A tryptophan on one of the strands of a bacterial enzyme, [ribosomal protein bS18]-alanine N-acetyltransferase, lies amid a patch of greasy side chains bordered by charged ones. That patch is our target, and the binder is a nanobody.

Target: MAKVEDLEEILSIERVSFPNPYTLKLFQMELYLDIAHLLIAKKQGRVVGYIDFWHVGPEIHLVNIAVHPEYRRHGIGESLMRTMVSYGEGNHVEEIYLDVRVSNKGAIALYEKYGFKTSSVRKAYYKDNNEDALVMRKGMGGRP

Starting nanobody: EVQLVESGGGLVQAGGSLRLSCVASGIDISYDPLAWYRQPPGNERDWVATIPRQSAKDADSVKGRFTVSRDNAKNTLYLQMNSLEPEDTATYYCWDPNHMIWGQGTLVTVSS

Backbone model:
Amino acid sequence: MAKVEDLEEILSIERVSFPNPYTLKLFQMELYLDIAHLLIAKKQGRVVGYIDFWHVGPEIHLVNIAVHPEYRRHGIGESLMRTMVSYGEGNHVEEIYLDVRVSNKGAIALYEKYGFKTSSVRKAYYKDNNEDALVMRKGMGGRP
Amino acid sequence: EVQLVESGGGLVQAGGSLRLSCVASGIDISYDPLAWYRQPPGNERDWVATIPRQSAKDADSVKGRFTVSRDNAKNTLYLQMNSLEPEDTATYYCWDPNHMIWGQGTLVTVSS
């Protein structure tokens, strides 16, 4: 679980990972949002990745996932995804949803590895460049 | 132009009801994870309710009194507020984390 003292390291990853990064204030709000799960991965005391997801009833929505550029290809993204999926299994979640830029091939490949499939396309969804979004969905089988 | 606009606020007696609307323009919020927050006078914004796709959850402090819903055809998020109490007095904001945009807020005042 992320703590207030982790937020500056989270923010440094966020700023290099996304064209429209969350602010410090928004991350602070996520820490105290009851439905939000802001989790971190650490290596040698350093935050190297994070995942943020909302759990509401039978649904999870993946809000953000990012890995520090110097630590990519070290299985950290996979570890964060496994943690969210395991959380969903332990909490009777039926479906996990996300939106992702069609150009983000790396993220799409990661999601597909964890059983997400494209369920629809939202045209010109991202307004910074009018890029389409894929809506991806993972069905969770029966209860764990 | 991208914006969220809340409406439906106003002055209401304790025990009354209001329905807030949040209408998006310039962006599509259909099926987005959306939330209502409120900011009481002199305080920080507090979470009120969230609707990610179809499921909804409200905060414990308003549990059972408020209902969040959406109309995807109208690109609109709603908050039905019942059994209002003076402590519900606040500016209410809608939030779309996918587009990272807040509405400008609508003031709800509940008098005793």

Numbering runs sequentially along each chain, with no antibody scheme. All structures and binding outcomes here are computed predictions, not measurements. Each variant is compared with the reference, the best design so far.

At the start, the binder's CDR1 loop meets the target's W54 (that tryptophan), H61 and R122. CDR2 lies along the target's V56 and E59, and CDR3 reaches Y22 and Y125.

Problem: The binder's Y31, in CDR1, only grazes the target's R122. Does Y31P make for a weaker binder in the prediction?

Solution: Yes, a far weaker one, with no reliable pose predicted. Proline restricts the backbone and removes its amide hydrogen, which may distort the loop.

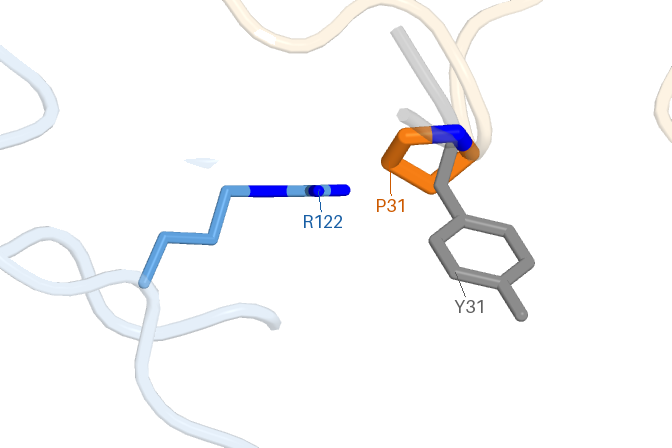
Y31P beside the target's R122, with the old side chain in gray, the new one in orange and target residues in blue. The close-ups each come from a single predicted structure, whose polar contacts are dashed; the description keeps to bonds found in a majority of the models.

Problem: The binder's L34, also in CDR1, has only marginal contact with the target's W54. Is L34Y expected to hold the target more firmly?

Solution: No, far less firmly, and the model cannot place this variant with confidence. This position usually points into a nanobody's core, where tyrosine may be too bulky.

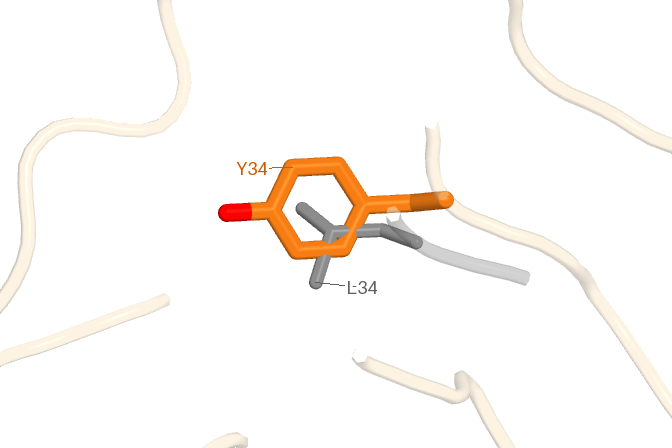
L34Y, with no target residue near enough to be drawn.

Problem: In CDR2, the binder's Q54 makes a backbone hydrogen bond to the target's E59. Does Q54S compromise predicted binding?

Solution: No, it's an improvement in the prediction. Serine keeps the backbone bond and adds a side-chain hydrogen bond to E59, probably because its short reach puts the hydroxyl right beside the carboxylate. Q54S joins the reference.

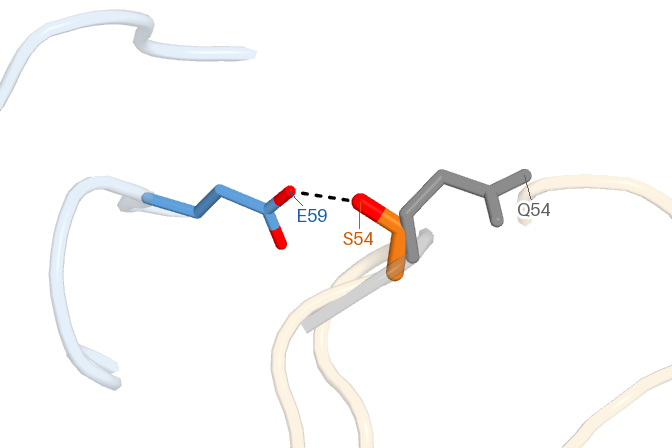
Q54S next to the target's E59.

Problem: The binder's I29, in CDR1, just brushes the target's R122. With a budget only for variants predicted to improve binding, does I29K qualify?

Solution: It doesn't; predicted binding drops steeply, and no dependable pose emerges. Isoleucine may anchor the loop against the nanobody's body, a poor job for lysine, which also brings positive charge near R122.

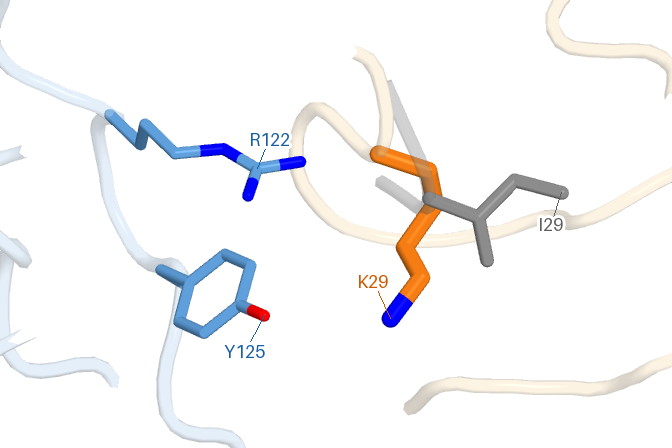
I29K, laid onto the earlier design's pose, with the target's R122 and Y125.

Problem: The binder's A56, in CDR2, sits at the fringe of the target's V56. True or false: A56T would impair recognition in the model?

Solution: False; predicted recognition stays about steady. Threonine makes the same glancing contact, so its extra atoms seem to find little to do. The reference keeps alanine.

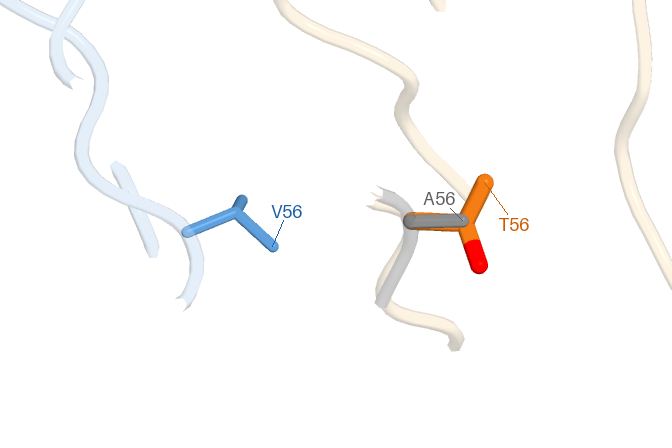
A56T near the target's V56.

Problem: In the current reference, the binder's Y31 lightly touches the target's H61 and R122. Would Y31L give a weaker predicted binder?

Solution: Yes, the model rates it weaker. Leucine skims the target's S120 and R122. The binder's R53 gains a hydrogen bond to the target's H61, but its D28 loses a salt bridge to R122. Since proline also fares badly here, the tyrosine may help shape CDR1.

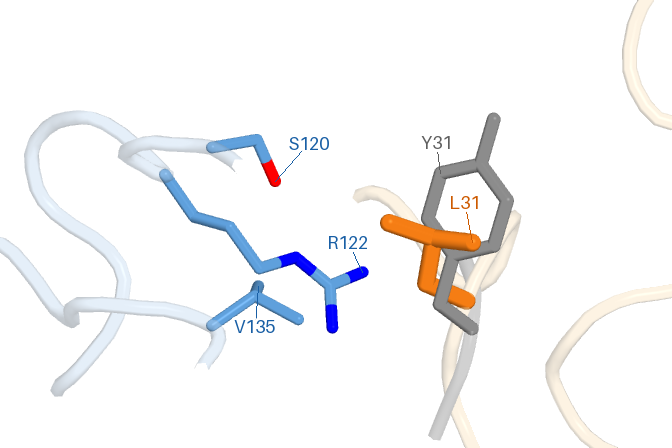
Y31L with the target's S120, R122 and V135.

Problem: The binder's S55, in CDR2, rests against the target's V56 and E59 and hydrogen-bonds to E59 through both backbone and side chain. Does S55F tighten the modelled grip?

Solution: No, the predicted grip is about as firm. Phenylalanine gives up the hydrogen bonds but lies against the target's V56, P58 and E59, so broader packing plausibly offsets the loss. Serine stays.

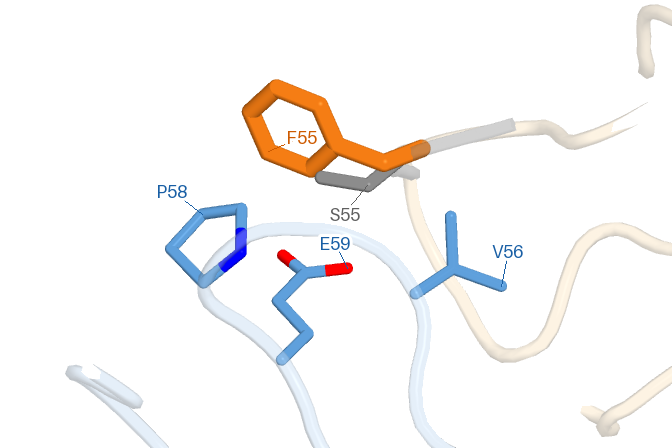
S55F with the target's V56, P58 and E59.

Problem: The binder's P33, in CDR1, nestles against the target's W54 and H61. Does P33Q compromise computed binding?

Solution: Yes, severely; the prediction no longer settles on a trustworthy pose. A long, flexible, polar side chain is probably a poor stand-in for a compact ring on this aromatic surface.

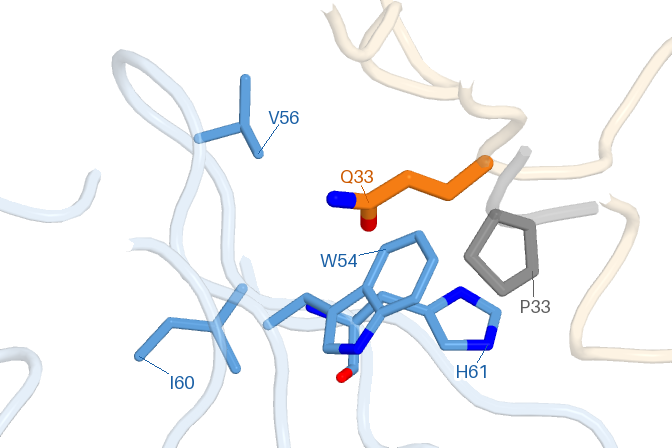
P33Q with the target's W54, V56, I60 and H61.

Problem: In CDR3, the binder's M100 lies against the target's N20, P21 and Y22. If only predicted gains earn a place, does M100L qualify?

Solution: It doesn't; predicted binding is essentially flat. Leucine keeps N20 and Y22 and lets go of P21, apparently an even trade between similar hydrophobic side chains. The reference is unchanged.

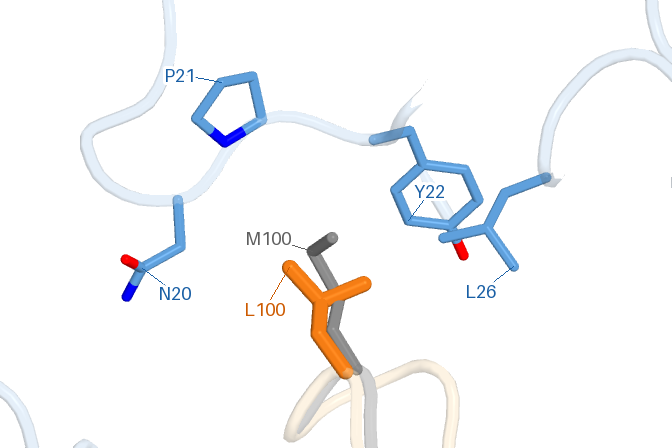
M100L with the target's N20, P21, Y22 and L26.

Problem: The binder's H99, in CDR3, leans on the target's Y125 and hydrogen-bonds to its backbone. The claim is that H99V would impair modelled recognition. True?

Solution: True, and the predicted loss is large. Valine still touches Y125, but its side chain cannot make the hydrogen bond. Farther off, the binder's D28 loses its salt bridge to the target's R122, and its S55 loses contacts with E59, so the damage seems to spread.

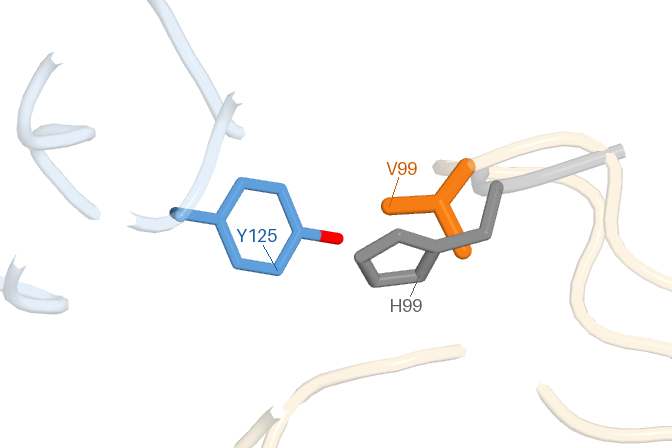
H99V beside the target's Y125.

Problem: Tyrosine offers another ring in place of the binder's H99, the partner of the target's Y125. Is H99Y a weaker binder by prediction?

Solution: Yes, it is predicted to be weaker, though by less than H99V. Tyrosine keeps both the packing and the hydrogen bond to Y125, yet the same D28 and S55 contacts disappear. Histidine's particular size and shape may be what lets the other loops sit properly.

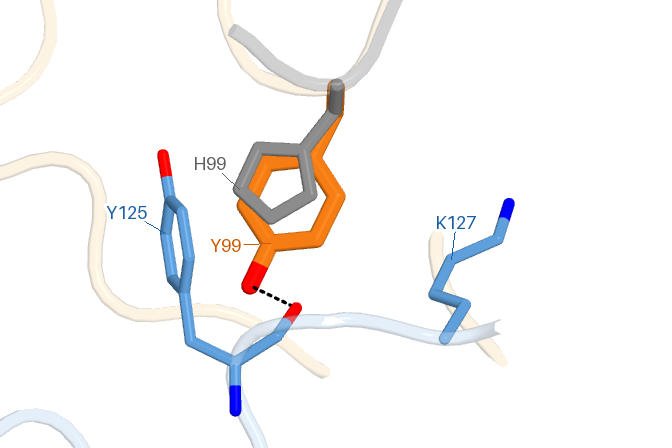
H99Y with the target's Y125 and K127.

Problem: Back to the binder's P33, seated on the target's W54 and H61. Is P33L expected to bind more firmly?

Solution: No, less firmly in the prediction. Leucine still meets both residues, and CDR2 gains some packing, but the binder's I27 comes away from the target's K127 and its D28 from R122. As with glutamine, giving up proline may unsettle CDR1.

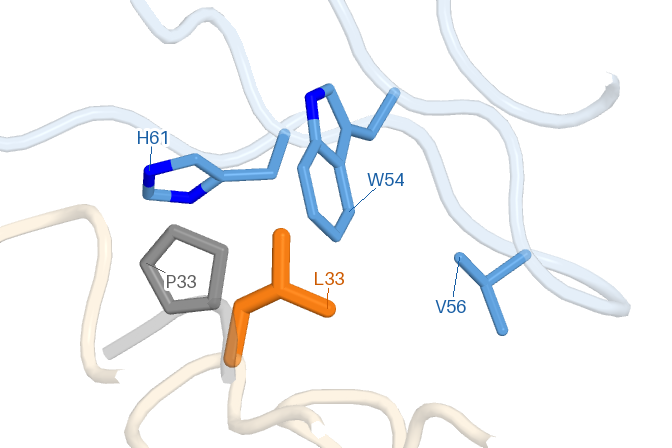
P33L with the target's W54, V56 and H61.

Problem: The binder's D28, in CDR1, holds the target's R122 with a salt bridge and a backbone hydrogen bond. Does D28Q compromise predicted binding?

Solution: Yes, predicted binding suffers. Neutral glutamine loses both links and merely grazes the target's Y125, while the binder's R53 ends up near the like-charged R122. The negative charge probably matters here.

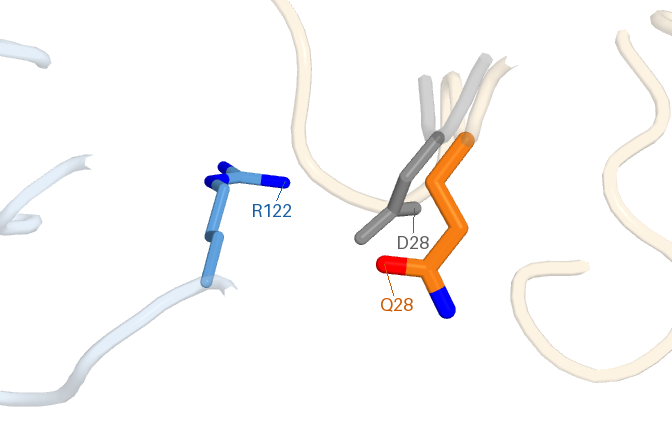
D28Q near the target's R122.

Problem: The binder's K57, in CDR2, lies across the target's I35 and V56. Would K57P make a shortlist reserved for predicted improvements?

Solution: It wouldn't; predicted binding falls sharply. Proline makes no lasting contact with the target, and the binder's framework W47 slips off D34 and I35, despite some new packing elsewhere. Lysine's long hydrocarbon stem likely covers a greasy spot that proline cannot reach, and proline may also bend the backbone.

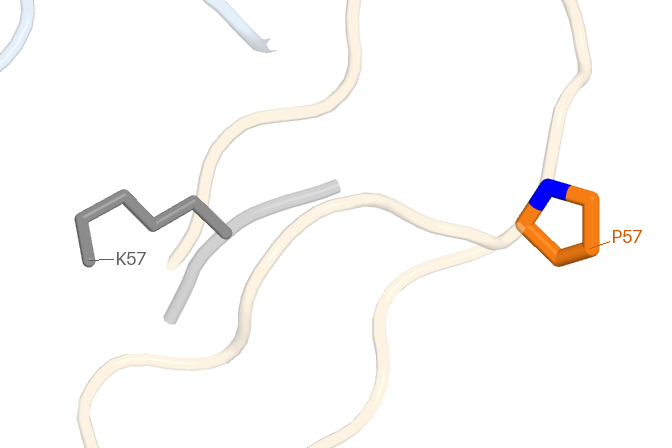
K57P, with the old binder laid onto the new pose and no target residue near enough to be drawn.

Problem: The binder's M100 still rests on the target's N20, P21 and Y22. True or false: M100R would impair predicted recognition?

Solution: False; predicted recognition improves greatly. Arginine packs against the target's F18, N20 and Y22, forms a salt bridge with E14, hydrogen-bonds to N64 and adds a backbone hydrogen bond with N20. Its stem seems to do the packing that methionine or leucine can, while its charged tip reaches polar partners that neither can use. M100R joins Q54S in the reference.

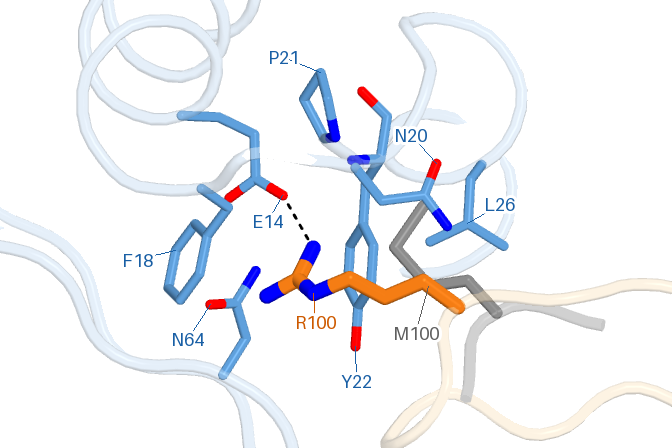
M100R with the target's E14, F18, N20, P21, Y22, L26 and N64.

Problem: In this new reference, the binder's P33 touches the target's V63 as well as W54 and H61. Does P33L weaken predicted binding in this setting?

Solution: Yes, the model finds it far weaker. Leucine keeps W54 and H61 but misses V63. The binder's D28 loses its salt bridge and its S30 a hydrogen bond, both to the target's R122, and its D32 loses a hydrogen bond to Y125. Again, proline appears to hold CDR1 in register.

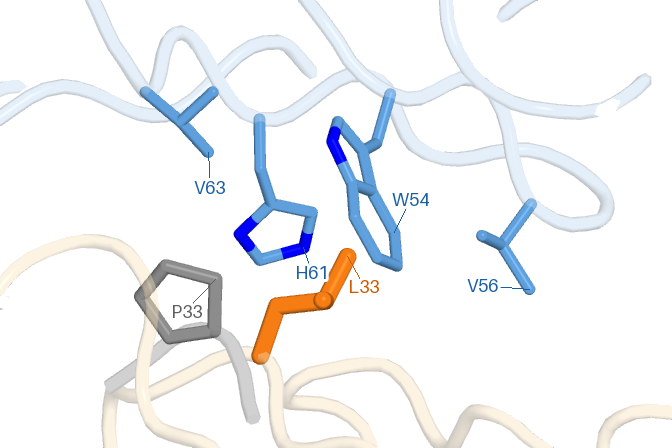
P33L with the target's W54, V56, H61 and V63.

Problem: The binder's A56 remains barely in reach of the target's V56. With R100 in place, does A56T give a firmer predicted hold?

Solution: No, the predicted hold is about the same. Threonine again only brushes V56, which suggests a position peripheral to the interface. Alanine stays.

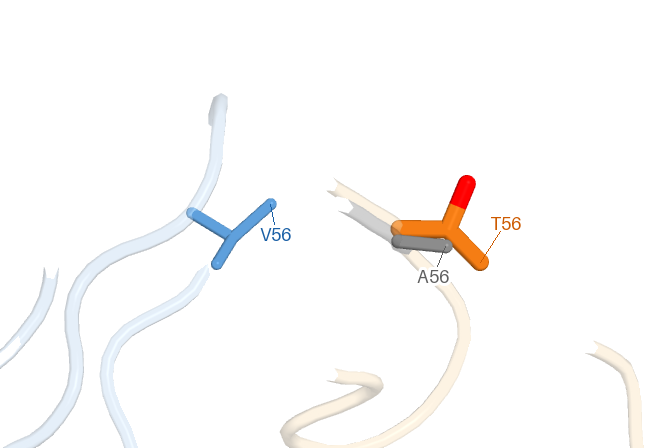
A56T beside the target's V56.

The best design overall is Q54S+M100R. It has a confidently modelled interface and is predicted to bind far better than the start.

Final nanobody: EVQLVESGGGLVQAGGSLRLSCVASGIDISYDPLAWYRQPPGNERDWVATIPRSSAKDADSVKGRFTVSRDNAKNTLYLQMNSLEPEDTATYYCWDPNHRIWGQGTLVTVSS

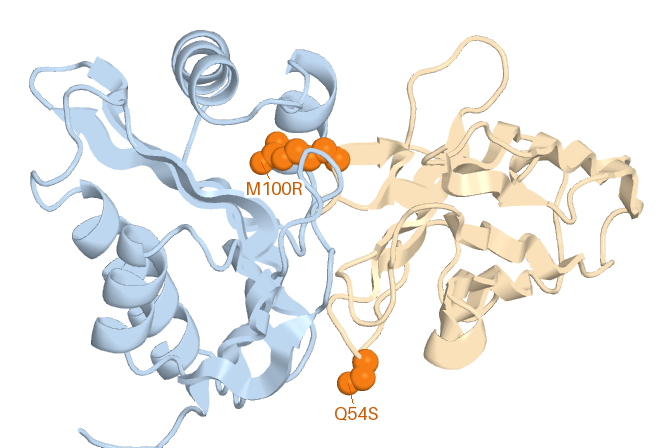
The whole final complex, with the target in pale blue, the binder in pale orange and the side chains that differ from the start as orange spheres.

So what does this target want? The predictions favor nonpolar cover over its middle and well-placed polar partners around the rim. The target's W54 is covered by the binder's P33, A35, T50, W95 and P97, and of these P33 is preferred over both substitutions tried. The binder's W47 and the long stem of K57 cover the target's I35.

On the rim, the largest predicted gain comes from arginine at binder position 100, long enough to lie along the target's F18 and Y22 and positively charged to meet E14. The target's E59 favors a small hydrogen-bond donor at position 54. Its R122 favors an acid at 28, supported by the binder's S30 and D32, and its Y125 favors histidine at 99. Binder positions 55 and 56 tolerate the substitutions tried, without gain.

The predictions argue against proline at 31 or 57, leucine at 31, lysine at 29, tyrosine at 34 and removing the charge at 28. The binder's I29, Y31 and L34 hardly touch the target, yet every substitution there is predicted to hurt, probably because they support the loop that does.